# Fitting an antibody to an acyl carrier protein

The starting design is an antibody Fv seated against a helical face, and the neighbouring loops, of an acyl carrier protein from Burkholderiales. Every structure and effect described here is computed by prediction, not measured.

Target: MSNKERYDQVFEKCFSVQPGVLDEKFVYNCIPAWDSVGHMGLIAALEEEFDIMMDTEDIIEFGSYTVGIEKLKKYGVDISA

Starting design: VH: QVQLVQSGAEVKKPGSSVKVSCKASGGSFRVVATSWVRQAPGQGLEWMGWIILYLGETNYAQKFQGRVIITADESSNTAYMELNSLKSEDTAVYYCAKAVREPVESGGYYQYKSSIIWGQGTMVTVSS VL: DIVLTQTPLSLPVSLGDQASISCRSSQSVDISKPFDEFHWYLQKPGQSPKLLIYKISNRYSGVPDRFSGSGSGTDFTLKISRVEAEDLGVYFCSQIYGLPAETFGAGTKLELK

The predicted pose of the binder on its target:
């Protein structure tokens, strides 16, 4: 699977959402499931999927689907490709 | 329904250590994080720290930094809190609380909800 | 450190009364940020605390609609429209912040007159 497909599957599983909702409008707290608890689960699933360890600042600043794509570049994960 | 069961009450001497366990069981859920909160007799709630299972991170309240160690065993859904160099002021009920994700079924589309579930508490008495 | 100030600390009521509990934070809650949240808990006599209201105004599963939470910024309120015997106990506000840390208000004891 492509990195984008892997990234999207993590979001879909963590939040039980359809693929079509994942865009720049999909942000923290936009659905009940993406709260602090859901956020911890999302970050952990991304770290496991891509074998990375995000630092605290990046975890706190990971506020949306699209911001996450930019953050992952720092860790050698290119989602846009 | 998810339930948390903590280890039994303990009586300790000043200067010793205590390790309290907290096991989650029952229902369909995933544990995301475990926190520890204590309550001295007749007092309010005092947050001690978190372990975030998926992040592998711990974060301790300033007051307990250096004395508390929070760990987890994911295979058994059990978290532990160890408090060292006990003083009489550490006499309290020690609670674990787990942040969990539970599936919610609605109209053929599954969603998850977040919950914070508390254990029954463990009385730790520190006396000479 | 974030400080949550609850008022009143003791709230004597008759059954059927309306009750209102205030909590003021020394740091604003910004719900657009991960790990920046505000909750209410109820600790009934002899029991552990239980989540009552999460994210300012959302009732947790099984919480009756006579409970409502409101507020923004630094000022938050819990209301009970008709107090019932099972509502007696100590109410705590809680704020989550940072990665994550938590603080609690001192508690408000809801008790019979």
């Amino acid at each position: 699977m492509s990195n984008k497909e892997r990234y999207d599957q993590v979001f879909e599983k963590c939040f039980s959402v359809q693929p079509g909702v994942l865009d720049e409008k999909f942000v923290y707290n936009c659905i009940p499931a993406w709260d602090s608890v859901g956020h911890m689960g999302l970050i952990a699933a991304l770290e496991e999927e891509f074998d990375i360890m995000m630092d605290t600042e990046d975890i706190i600043e990971f506020g949306s689907y699209t911001v996450g794509i930019e953050k992952l570049k720092k860790y050698g994960v290119d989602i846009s490709a | 329904q998810v339930q948390l069961v903590q280890s039994g009450a303990e009586v300790k001497k000043p200067g010793s250590s205590v390790k309290v366990s907290c096991k989650a069981s029952g229902g369909s859920f995933r544990v995301v994080a475990t926190s520890w909160v204590r309550q001295a007799p007749g007092q309010g709630l005092e947050w001690m720290g978190w372990i975030i299972l998926y992040l592998g991170e711990t974060n301790y309240a300033q007051k307990f930094q250096g004395r508390v160690i929070i760990t987890a065993d994911e295979s058994s859904n059990t978290a532990y809190m160890e408090l060292n160099s006990l003083k009489s002021e550490d006499t309290a009920v020690y609670y674990c609380a787990k942040a969990v994700r539970e599936p919610v079924e609605s109209g053929g589309y599954y969603q998850y909800k977040s919950s914070i579930i508390w254990g029954q508490g463990t009385m730790v008495t520190v006396s000479s | 450190d974030i400080v949550l100030t609850q008022t009143p600390l003791s709230l004597p009521v008759s059954l059927g009364d309306q009750a209102s509990i205030s909590c003021r934070s020394s740091q604003s809650v910004d719900i657009s940020k991960p790990f920046d949240e505000f909750h209410w808990y109820l600790q009934k006599p002899g029991q552990s605390p239980k989540l009552l209201i999460y994210k300012i105004s959302n009732r947790y599963s099984g919480v009756p609609d006579r409970f409502s939470g409101s507020g923004s910024g630094t000022d938050f309120t819990l209301k009970i429209s008709r107090v019932e015997a099972e509502d007696l106990g100590v109410y705590f506000c809680s704020q989550i912040y940072g990665l994550p840390a938590e603080t609690f208000g001192a508690g408000t004891k809801l008790e019979l007159k």

Antibody residues are marked HC (heavy chain) or LC (light chain) and numbered sequentially along each chain; unmarked residues belong to the target.

HC V32, A33 and I52 gather around target M40, while HC R101 and S114 rest on target V37. LC F35 lies against target S36, H39, M40, I59 and I60. Hydrogen bonds to target Y28, N29, D35 and S36 border this largely hydrophobic patch.

Each mutant is built on and compared with the reference, the best design so far.

## 1. HC S114K and LC G98T

With these CDR3 substitutions, the antibody is predicted to grip more loosely than the reference. HC S114 hydrogen-bonds to D35, and LC G98 only grazes I60. Larger side chains may crowd either site, but the mutant has no reliable pose to inspect.

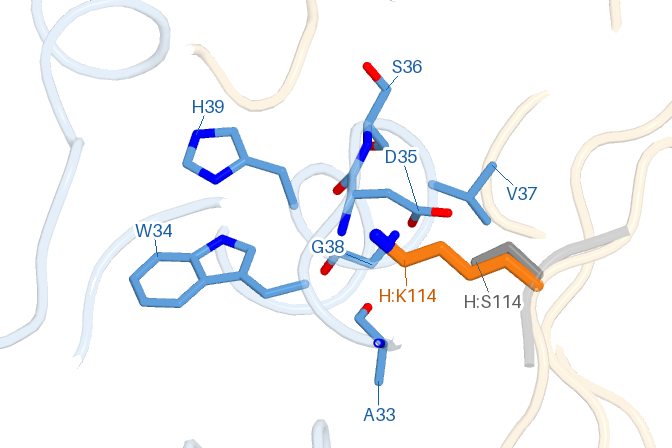
HC S114K overlaid on the reference pose near D35 and V37, with the old side chain gray, the new orange and target residues blue. Each close-up shows one of several predicted models, with close polar atoms joined by dashes; some don't hold up in repeat predictions, and the text doesn't count them.

## 2. HC Y112M and LC P34Y

This mutant is predicted to bind less avidly. HC Y112, in CDR-H3, brushes K13, C14 and A33; LC P34, in CDR-L1, sits against Y28 and H39. Losing the rigid proline could reshape its loop, though the new contacts are uncertain and either substitution may be responsible.

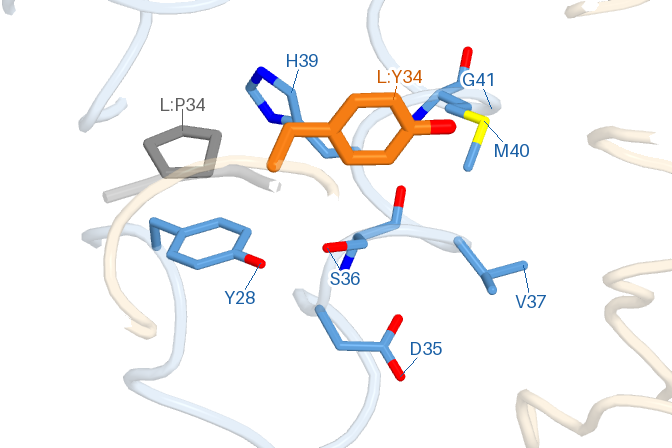
LC P34Y overlaid on the reference pose beside Y28 and H39.

## 3. HC Y54K

HC Y54K leaves predicted binding about unchanged. This CDR-H2 position trades contact with A44 for a salt bridge to E48, so charge pairing seems to offset the lost ring. The reference stays.

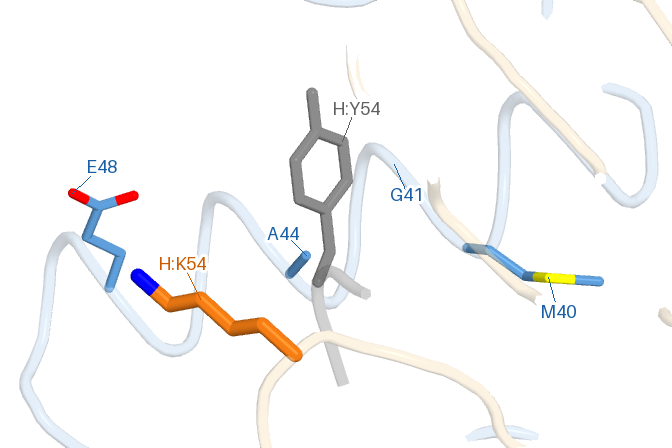
HC Y54K with target M40, A44 and E48.

## 4. HC R101D, Y109L and Y112E, with LC S32K

The computed consequence of these four substitutions is a loss of affinity. HC R101 hydrogen-bonds to the C14 backbone and rests on V37; the other three make only glancing contact. Two new carboxylates in CDR-H3 may suit this acidic target poorly, but no dependable pose supports that inference.

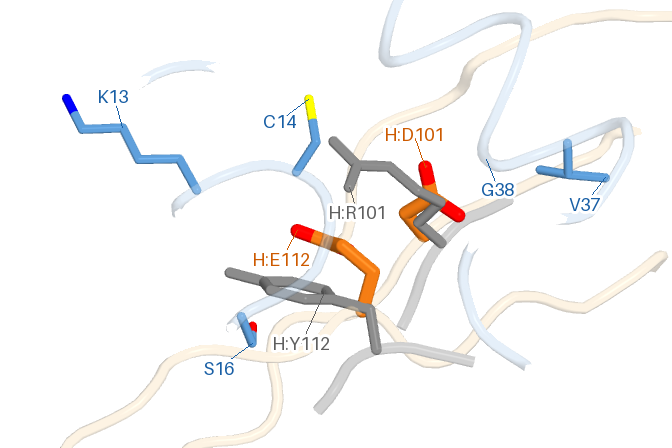
HC R101D and Y112E overlaid on the reference pose near target K13, C14 and V37.

## 5. HC Y112L

Once HC Y112L is made, the antibody is expected to grip more tightly. Leucine keeps tyrosine's light contact with C14 and A33 and loses that with K13. A smaller hydrophobic group may settle more easily here, although the contacts do not explain the gain. This becomes the reference.

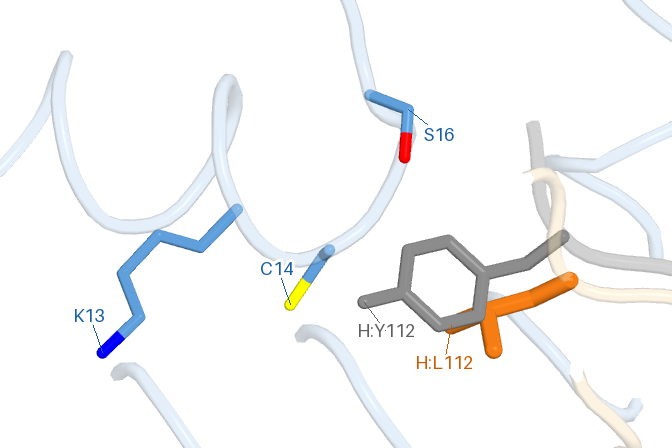
HC Y112L with target K13, C14 and S16.

## 6. LC F35A

The LC F35A mutant is expected to bind far less avidly. This CDR-L1 phenylalanine fits against S36, H39, M40 and I59, and its backbone hydrogen-bonds to S36. A methyl group presumably cannot fill the ring's space, and the complex no longer models convincingly.

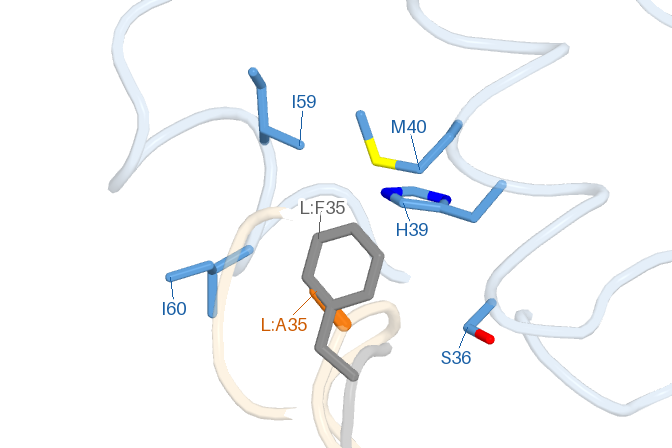
LC F35A among target S36, H39, M40 and I59.

## 7. LC F35W

LC F35W is predicted to make the antibody a much weaker binder, with no trustworthy placement. Tryptophan offers the same site a bulkier aromatic group. Since shrinking and enlarging both cost heavily, the site appears to select for phenylalanine's shape.

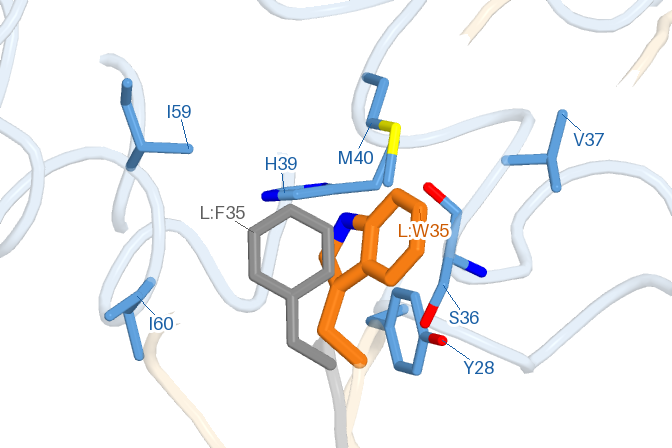
LC F35W overlaid on the reference pose near H39, M40 and I59.

## 8. HC L55F and A99F, with LC P34F and K55P

The modelled result is a loss of affinity. In the reference, HC L55 meets I43 and A44, HC A99 meets V37, LC P34 meets Y28, H39 and G63, and LC K55, in CDR-L2, hydrogen-bonds to N29. Three added rings may crowd the interface, and proline cannot donate that bond. The mutant's pose is unresolved, and these causes cannot be separated.

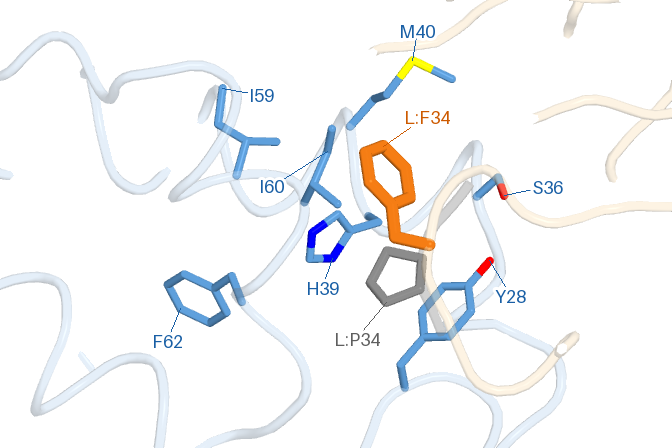
LC P34F with target Y28, H39 and F62.

## 9. HC A33P and Y54R

With both substitutions, the predicted grip is about as tight as before. HC R54 exchanges packing against M40, G41 and A44 for a salt bridge to E47, while HC P33, in CDR-H1, skims V37. Elsewhere, new polar links to T56 and D35 may balance lost packing by HC V32, I52 and L55. Neither substitution is kept.

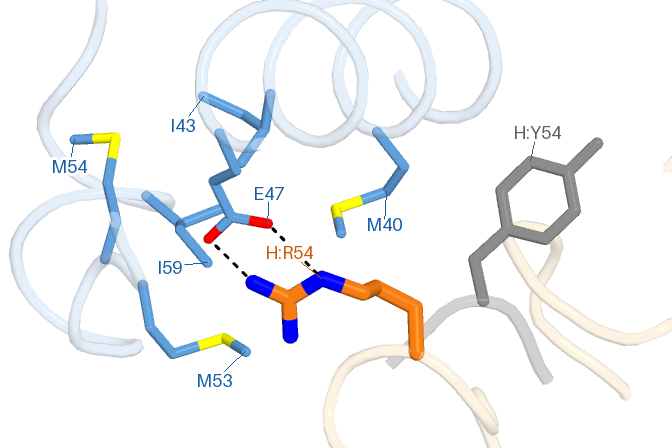
HC Y54R near target M40 and E47, with the old antibody laid onto the new pose.

## 10. HC V31I, I52L, Y54K and R101Q

This mutant is predicted to bind more avidly. HC I31 makes no lasting contact, HC L52 still meets M40, and HC K54 pairs with E48. HC Q101 keeps V37 and a hydrogen bond to the A33 backbone but releases C14, suggesting that this position needs no positive charge. No single substitution can take the credit, and all four enter the reference.

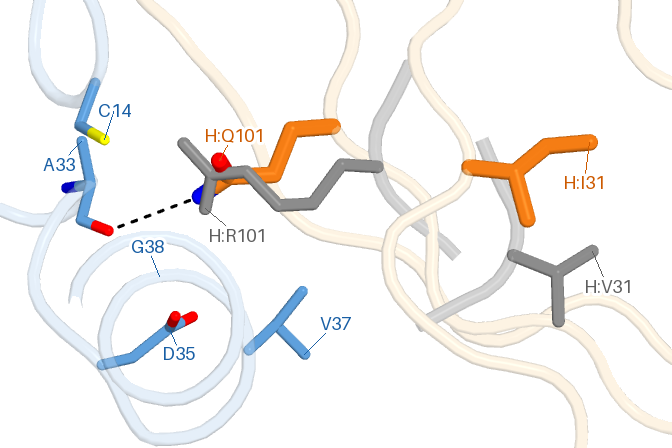
HC R101Q and V31I with target C14, A33, D35 and V37.

## 11. HC R30Y and A33S, with LC F35M and E37R

These CDR1 substitutions are predicted to leave a far weaker binder. HC R30 and A33 scarcely reach the target, whereas LC F35 and E37 both pack against and hydrogen-bond to target S36. Losing the ring and reversing a nearby charge are plausible causes, but the new arrangement is uncertain.

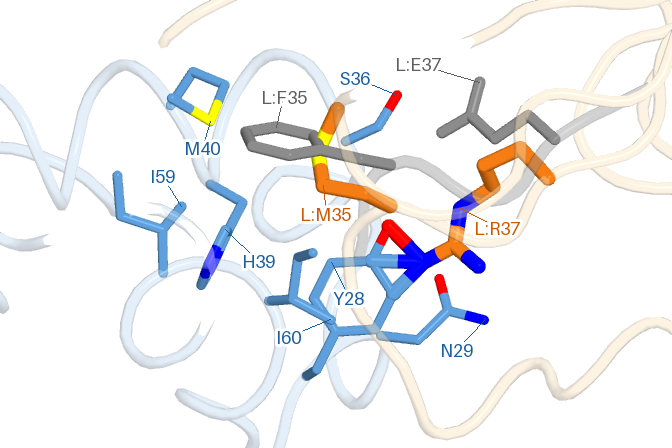
LC F35M and E37R around target S36, H39 and M40.

## 12. HC S114K and LC L99G

The computed effect is a large loss of affinity, without a credible pose. Lysine replaces the short hydroxyl that bonds to D35, and glycine removes the CDR-L3 side chain resting on T56. Both mutants carrying HC K114 fare poorly, hinting that opposite charge cannot make up for poor fit, though neither isolates it.

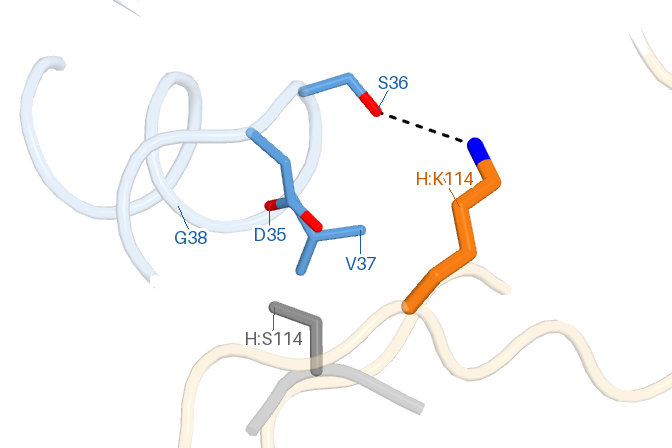
HC S114K beside target D35, S36 and V37.

## 13. HC L55F and S114T

Once these are made, the antibody is expected to hold the target more loosely. HC F55 meets A44 and E48 where leucine meets E47 and E48. HC T114 keeps V37 but loses the D35 hydrogen bond, and HC Q101 lets go of A33 and V37. Added light-chain packing apparently does not compensate.

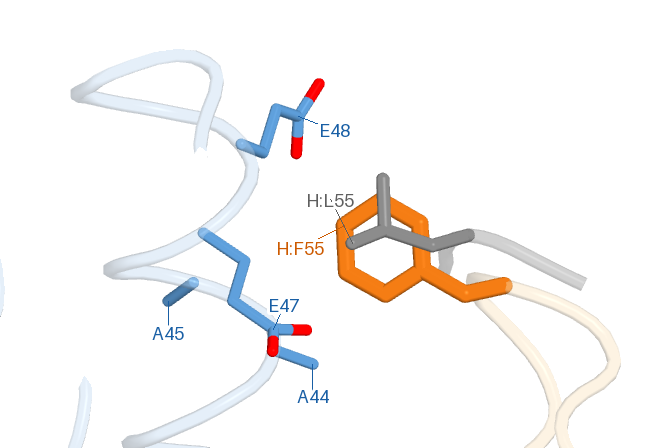
HC L55F with target A44, E47 and E48.

## 14. HC A99H

The HC A99H mutant is predicted to bind less avidly. Both residues touch V37 from the base of CDR-H3, so the contacts offer no clear explanation. A larger, more polar ring may simply suit valine less well than a methyl group does.

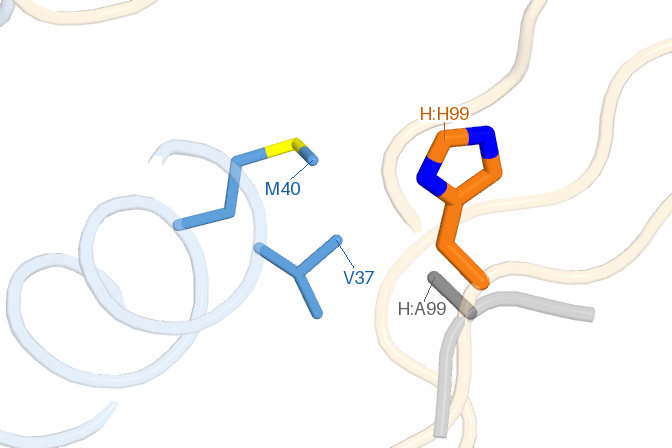
HC A99H near target V37 and M40.

## 15. HC A33P and LC S32M

This pair is expected to yield a stronger binder. LC M32 packs against N29, which serine only grazes, while HC P33 has no persistent contact. The pose also shifts: HC I31 and K54 take over target M40 from HC V32 and L52, and HC K54 switches its salt bridge from E48 to E47. The gain may reflect this reseating, and both substitutions are kept.

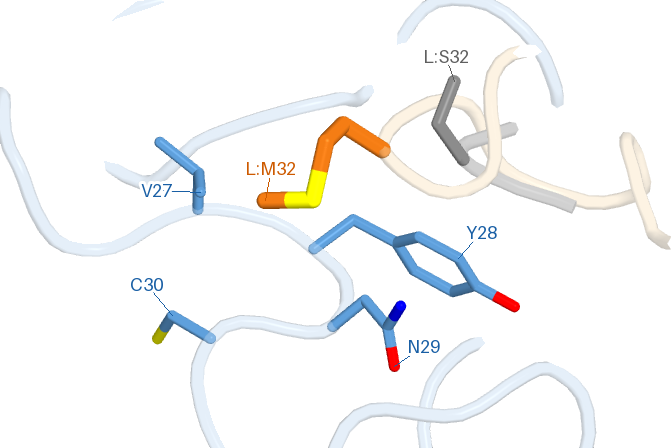
LC S32M beside target V27, Y28, N29 and C30.

## 16. LC P100G

The predicted consequence of LC P100G is a gain in affinity. Neither residue steadily touches the target, but LC F35 gains contact with I59 and I60. A more flexible CDR-L3 may let that ring settle against them. The substitution is kept.

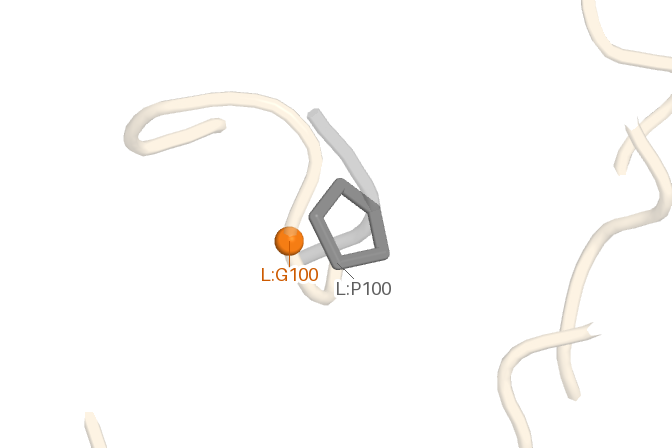
LC P100G, with no target residue close enough to draw.

## What this target wants from a binder

Mutant 16 is the best design, with a confidently modelled interface and far better predicted binding than the start. It carries HC V31I, A33P, I52L, Y54K, R101Q and Y112L, plus LC S32M and P100G.

Final design: VH: QVQLVQSGAEVKKPGSSVKVSCKASGGSFRIVPTSWVRQAPGQGLEWMGWILLKLGETNYAQKFQGRVIITADESSNTAYMELNSLKSEDTAVYYCAKAVQEPVESGGYYQLKSSIIWGQGTMVTVSS VL: DIVLTQTPLSLPVSLGDQASISCRSSQSVDIMKPFDEFHWYLQKPGQSPKLLIYKISNRYSGVPDRFSGSGSGTDFTLKISRVEAEDLGVYFCSQIYGLGAETFGAGTKLELK

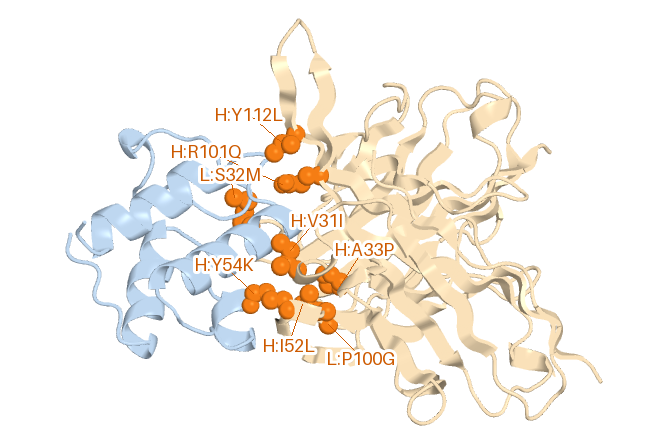
The final complex, with the target pale blue, the antibody pale orange and side chains that differ from the start as orange spheres.

The predictions favor a closely fitted hydrophobic centre. Above all, they favor phenylalanine at LC 35 against H39, M40, I59 and I60, with LC P34 alongside. Aliphatic side chains surround it: HC I31 on M40, HC V32 on V37, HC L55 on T56, HC L112 on A33 and LC L99 on I60.

At the rim, they favor neutral hydrogen-bonding partners for D35 (HC Q101 and S114), contact with N29 (LC M32 and K55) and a flexible LC G100 away from the target. A positive residue at HC 54 suits E47 or E48, although lysine alone brings no predicted gain.

They disfavor resizing LC F35 or enlarging HC A99. Less certainly, because these changes come only in combinations, they also disfavor replacing HC S114, putting aromatic rings at LC 34 or HC 55, and adding acids to CDR-H3.